Fitting a nanobody to a bacterial ABM domain

A protein surface that mixes oily and charged groups poses a chemical problem: a binder has to cover the oily parts without cutting the charges off from water or a partner. This site on a bacterial ABM domain-containing protein, formed mostly by helices and strands, sets tryptophan, phenylalanine and valine alongside arginine, lysine and glutamate.

The target sequence is: MTSRVYVLAQFKPKAGKEAELFNVLKSLEPDSYREEGCIQYMLTRQIDHPSATRNDYPIVFNEIWQDAESWAAHGRRKQIQHFFNSQVKDPAGLVEDAIVTAYSDEGYDYDAPCFDV

The starting binder is a nanobody: DVQLVESGGGLVQPGGSLRLSCAASGFDFEFSGMGWFRQAPGKEREFIGAIDVLFNLTYYADSEQGRFTISRDNSKNTLYLQMNSLRPEDTAVYYCAKHKNLVSKKFGPKEYDYWGQGTLVTVSS

The two are predicted to dock like this:
Amino acid sequence: MTSRVYVLAQFKPKAGKEAELFNVLKSLEPDSYREEGCIQYMLTRQIDHPSATRNDYPIVFNEIWQDAESWAAHGRRKQIQHFFNSQVKDPAGLVEDAIVTAYSDEGYDYDAPCFDV
Amino acid sequence: DVQLVESGGGLVQPGGSLRLSCAASGFDFEFSGMGWFRQAPGKEREFIGAIDVLFNLTYYADSEQGRFTISRDNSKNTLYLQMNSLRPEDTAVYYCAKHKNLVSKKFGPKEYDYWGQGTLVTVSS
């Protein structure tokens, strides 16, 4: 049994660059969700909601990978490495900062019956 | 348990080269942010450079660009620091460290939650 990997890739754009960064990140979706082991690869924006804490990273990829190796394979793709080199590492890039966090579902059985308690 | 073990330090003449290794265990090396620091006697820890191992993003302190190169070997869970054109002022204990975040552009010592014990590099005639 393999555990799925849930990834939050959170991006803080440089001032005035949020819309442009969103579009660049959006362009990564088509080829990424066709990768073997990709379950979800969805770009979202932070909303203002009275029950939610605002943070400085308004653009988030919500990713789910079949296993850690499929996520690692994603990171080795030329398109993905090019994005990080040109937009995050390069001082002229659109990203001021990025935080990538990963979580395990600990082998959750998605086919298990749901029980009333 | 996270363990980081530096090796490869020693005595080297000015102008020489040395490659340091950091053997990592207790975490998934490929999903890590790693860094190199050094501490000369009587001084604070100084950032040398960092790597996001998964995306192969490297960052170097401005003062060290061009002489030092960070690399890794994922099959050995090992981080490297290649140091060229060494000077007496490079004499220090060299540390590898694991970043709290996989990807970040913040490299102060407080951003790192696990540290090796260090390896001594002495540059002297």

Residues are numbered sequentially along each chain, not by an antibody scheme, and CDR1, CDR2 and CDR3 are the nanobody's binding loops. All structures and shifts in binding here are computed, not measured. Each variant is made from the best design so far and compared with it.

The first variant changes the binder's phenylalanine 55 to tyrosine, in CDR2, and is predicted to bind better. Both rings rest against the target's helical residues Gly75, Ile80 and Phe84, while the binder's Lys105 loses a hydrogen bond to the backbone of target Val95. These contacts do not explain why the added hydroxyl helps. Tyr55 is carried forward.

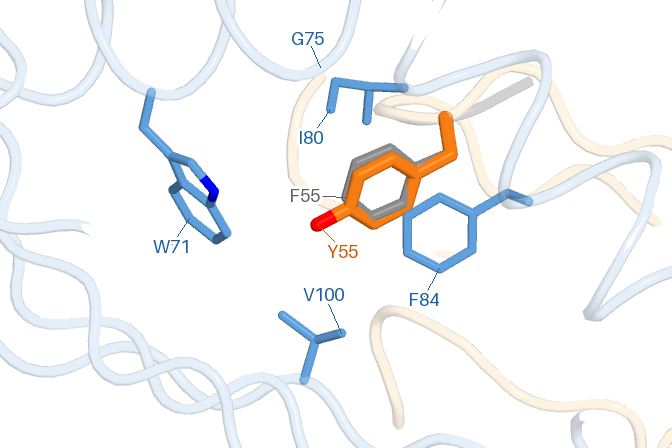
Phenylalanine 55 to tyrosine near target Gly75, Ile80 and Phe84, with the old side chain gray, the new one orange and target residues blue. In every panel, a dashed line is a polar contact in that particular model; the discussion ignores those that don't recur across predictions.

In CDR3, changing leucine 102 to isoleucine leaves the ranking about the same. Either side chain lies against the target's Trp71 and Val100, which suggests that this oily patch tolerates a shift in branching. Leu102 stays.

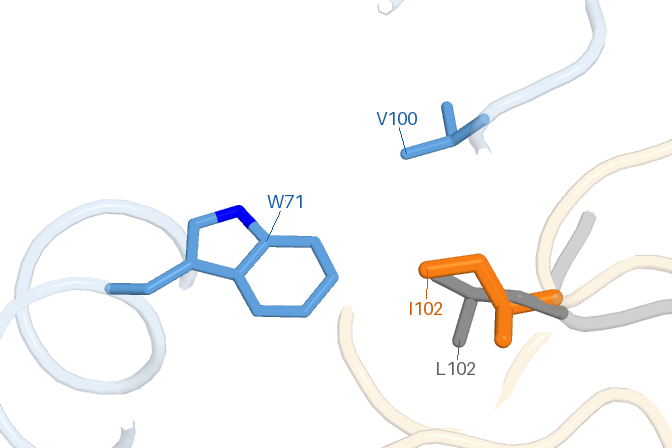
Leucine 102 to isoleucine beside target Trp71 and Val100.

Changing asparagine 56 to isoleucine and leucine 57 to proline, both in CDR2, ranks far worse. Beforehand, Asn56 only grazes the target's Gln81, and Leu57 covers target Phe84 and Asn85. Afterward, the binder cannot be placed reliably. Proline restricts the backbone and may distort the loop, but the effects cannot be separated, and both changes are dropped.

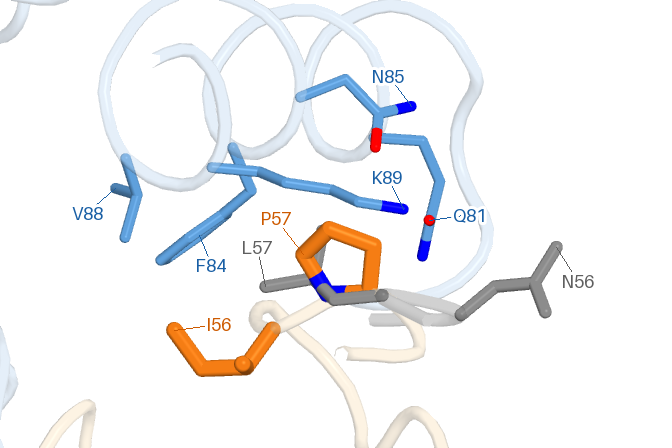
Asparagine 56 to isoleucine and leucine 57 to proline, with target Gln81, Phe84 and Asn85.

Changing tyrosine 55 to leucine is predicted to diminish binding sharply. The ring had spanned target Gly75, Ile80 and Phe84, and with leucine no dependable arrangement of the complex emerges. Since phenylalanine also makes those contacts, a broad, flat ring probably matters more than oiliness alone. Tyr55 remains.

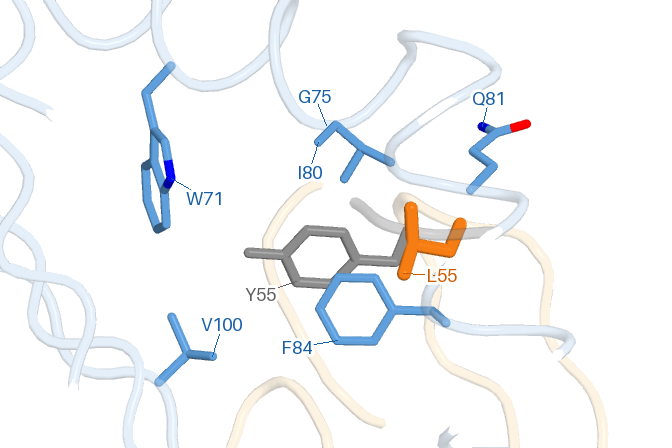
Tyrosine 55 to leucine among target Gly75, Ile80 and Phe84.

A variant combining glutamate 30 to tyrosine in CDR1 with lysine 105 to arginine in CDR3 is expected to be a much weaker binder. Glu30 had formed a salt bridge with target Arg76, though near the like charge of target Glu69. Lys105 had leaned on target Val88 and hydrogen-bonded to its backbone. Tyrosine gives up the charge and arginine has a bulkier tip, so either could be responsible. The new geometry is uncertain, and neither change is kept.

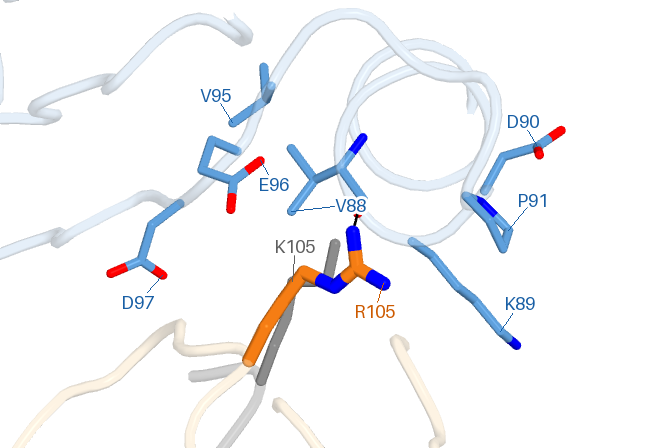
Lysine 105 to arginine near target Val88, Val95, Glu96 and Asp97.

Changing leucine 54 to methionine in CDR2 has little effect on predicted binding. Leucine touches the target's Trp71, Ala72 and Gly75. The more flexible methionine keeps only Gly75 of these, but its backbone hydrogen-bonds to target Gln81, perhaps offsetting the loss. Leu54 is retained.

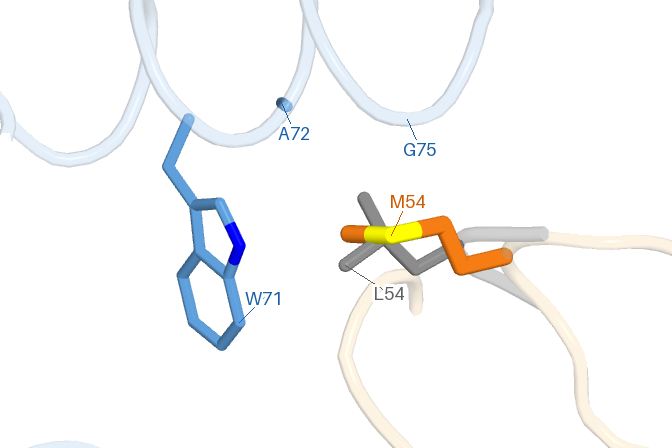
Leucine 54 to methionine beside target Trp71, Ala72 and Gly75.

With phenylalanine 31 to tyrosine, in CDR1, the design ranks far worse. Phenylalanine nestles against Ala68, Trp71 and Ala72 on a target helix, whereas the tyrosine variant has no trustworthy placement. This nonpolar spot may offer a hydroxyl neither room nor a partner, and Phe31 stays.

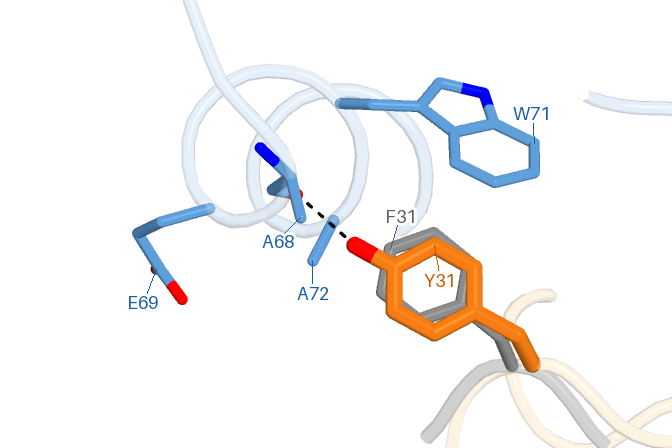
Phenylalanine 31 to tyrosine with target Ala68, Glu69, Trp71 and Ala72.

Also in CDR1, methionine 34 to leucine is predicted to boost binding. Neither residue keeps steady contact with the target, so the effect may be indirect, perhaps through better support of the loop. Leu34 joins Tyr55 in the best design so far.

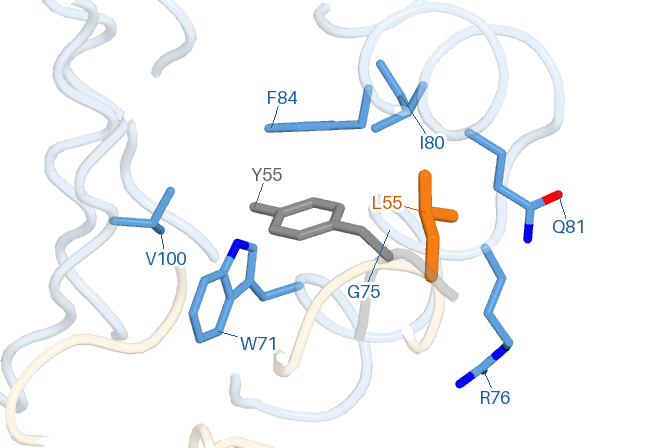

Wait: that figure belongs to a variant that comes just before the change at position 34, while the best design so far still has Met34. It pairs tyrosine 55 to leucine with leucine 102 to tyrosine, and it ranks far worse. Tyr55 had covered target Gly75, Ile80 and Phe84, and Leu102 had touched target Trp71 and Val100, but the new complex is too uncertain to read. Leucine at 55 is already very costly alone, so this says little about tyrosine at 102, and neither change is kept. Methionine 34 to leucine then follows, ranks better as described, and is carried forward.



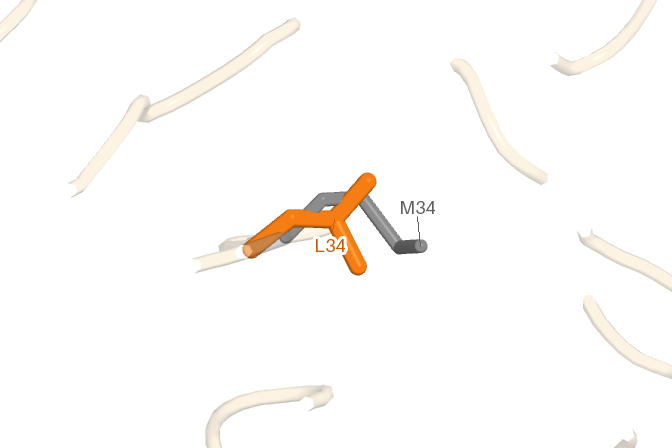
Methionine 34 to leucine, with no target residue close enough to be drawn.

Changing valine 103 to methionine in CDR3 is predicted to make binding far weaker. Valine sits against Ala98 and Val100 on a target strand, and the longer methionine leaves the binder without a clear position. Space here may be limited. Val103 stays.

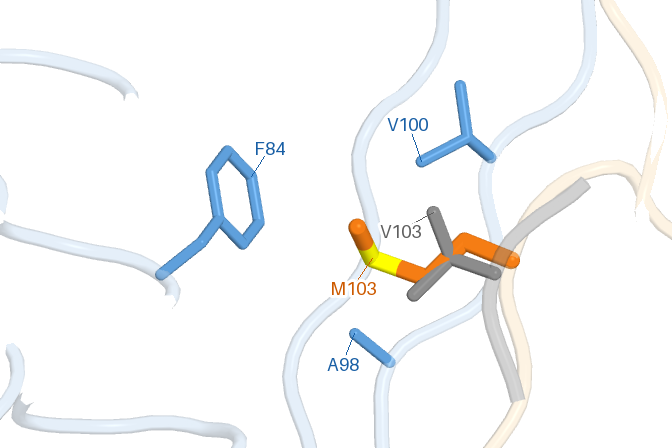
Valine 103 to methionine near target Phe84, Ala98 and Val100.

Leucine 57 to isoleucine gives what is expected to be a stronger binder. The side chain still meets target Phe84 but exchanges target Asn85 for Lys89. Branching nearer the backbone may suit the surface formed by that ring and the lysine's hydrocarbon stem. Ile57 is carried forward.

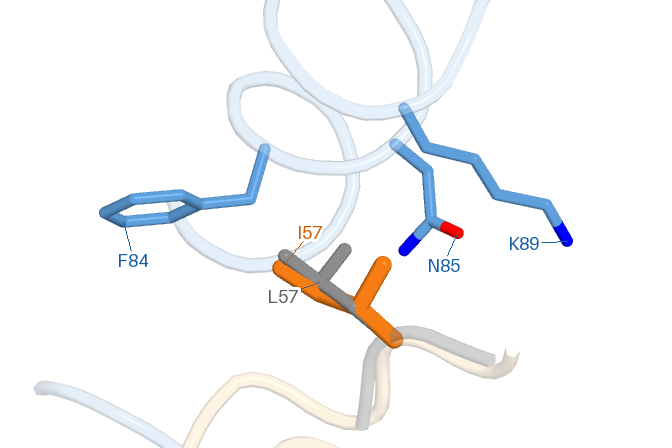
Leucine 57 to isoleucine with target Phe84, Asn85 and Lys89.

Changing valine 103 to leucine ranks worse. In this design valine touches target Val100, and leucine also reaches target Phe84 and Ala98, but the binder's neighbouring Leu102 comes away from target Trp71. As with methionine, extra bulk seems to disturb the fit, and valine is retained.

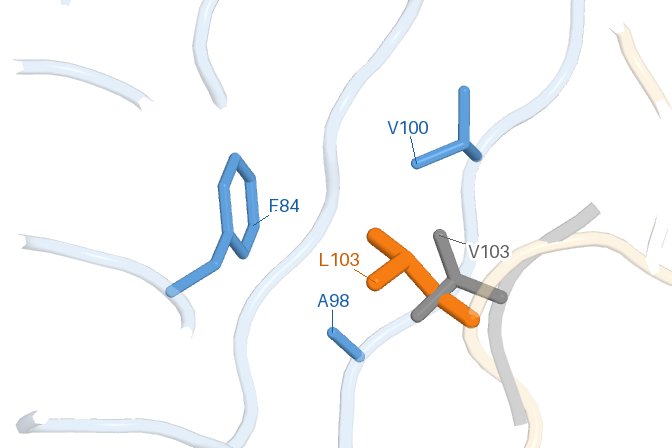
Valine 103 to leucine beside target Phe84, Ala98 and Val100.

Returning tyrosine 55 to phenylalanine is predicted to diminish binding. Both rings again meet target Gly75, Ile80 and Phe84, so the preference for tyrosine is consistent, though unexplained by the contacts. Tyr55 stays.

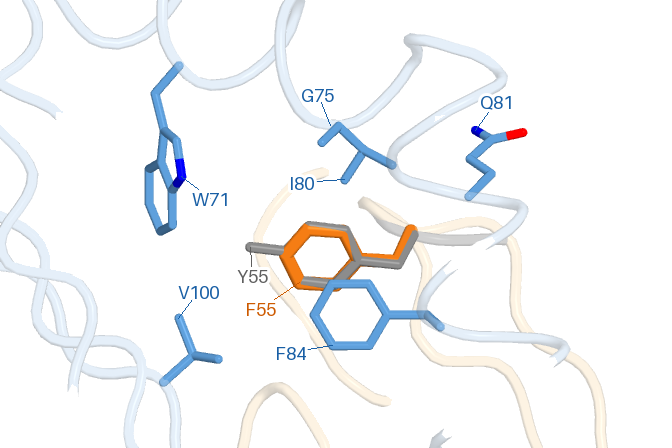
Tyrosine 55 to phenylalanine among target Gly75, Ile80 and Phe84.

Together, phenylalanine 29 to isoleucine in CDR1 and threonine 58 to isoleucine in CDR2 rank better. Position 29 has no lasting target contact in either form, and position 58 keeps its backbone hydrogen bond to target Lys89. The binder's Lys105 stops resting against target Val88. None of this explains the gain or shows which change supplies it. Both are kept.

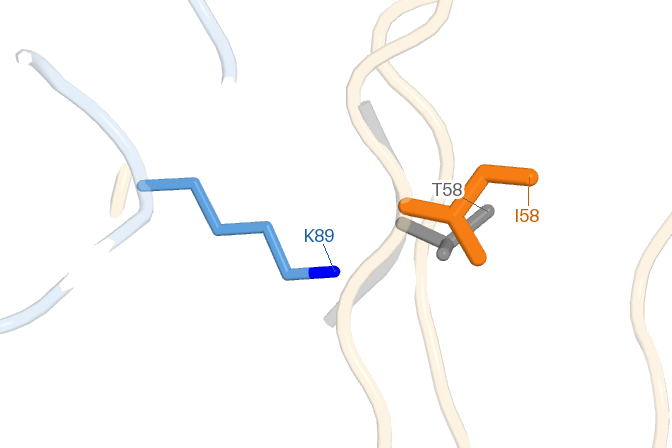
Threonine 58 to isoleucine beside target Lys89.

A CDR2 variant with isoleucine 58 to aspartate and tyrosine 59 to isoleucine is predicted to bind far worse. Asp58 keeps the backbone hydrogen bond to target Lys89 and adds a salt bridge, and Ile59 touches that lysine as tyrosine did. The binder's Lys105 even regains its contact with target Val88 and its hydrogen bond to the backbone of target Val95. The contacts do not account for the drop, although stripping water from aspartate or losing the aromatic ring could be costly. Neither change is adopted.

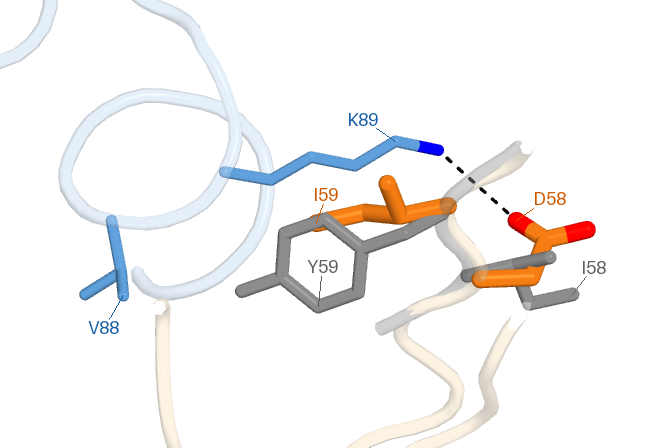
Isoleucine 58 to aspartate and tyrosine 59 to isoleucine, with target Val88 and Lys89.

The best design overall carries Ile29, Leu34, Tyr55, Ile57 and Ile58. It ranks far better than the start, and its interface is predicted with confidence.

Its sequence is: DVQLVESGGGLVQPGGSLRLSCAASGFDIEFSGLGWFRQAPGKEREFIGAIDVLYNIIYYADSEQGRFTISRDNSKNTLYLQMNSLRPEDTAVYYCAKHKNLVSKKFGPKEYDYWGQGTLVTVSS

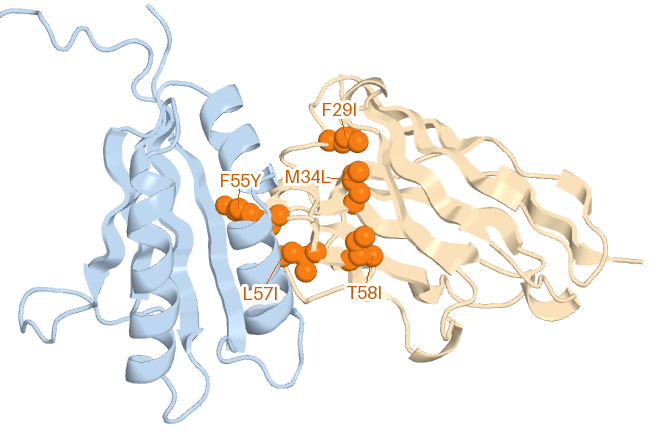
The whole final complex, with the target pale blue, the binder pale orange and side chains that differ from the start as orange spheres.

The predictions favor a binder that lays closely fitting nonpolar side chains across the target's helices: Phe31 and Leu54 around target Trp71 and Ala72, and Tyr55 and Ile57 around target Phe84. Position 55 does best with a ring, preferably tyrosine, while 54 also accepts methionine. At target Val100, they favor leucine or isoleucine at binder position 102 and a compact valine at 103. Polar contacts complete the modelled interface, with Glu30 pairing with target Arg76, Lys105 bonding to the backbone of target Val88 and Glu96, and the backbones of Asn56 and Ile58 bonding to target Asn85 and Lys89, respectively. The binder's Tyr59 lies against that same lysine.

The predictions disfavor tyrosine at 31, leucine at 55 and larger side chains at 103. Proline at 57, aspartate at 58 and the replacements at 30, 56, 59 and 105 are suspect too, though they appear only in paired changes. An added contact, even a salt bridge, is not enough reason to expect stronger binding.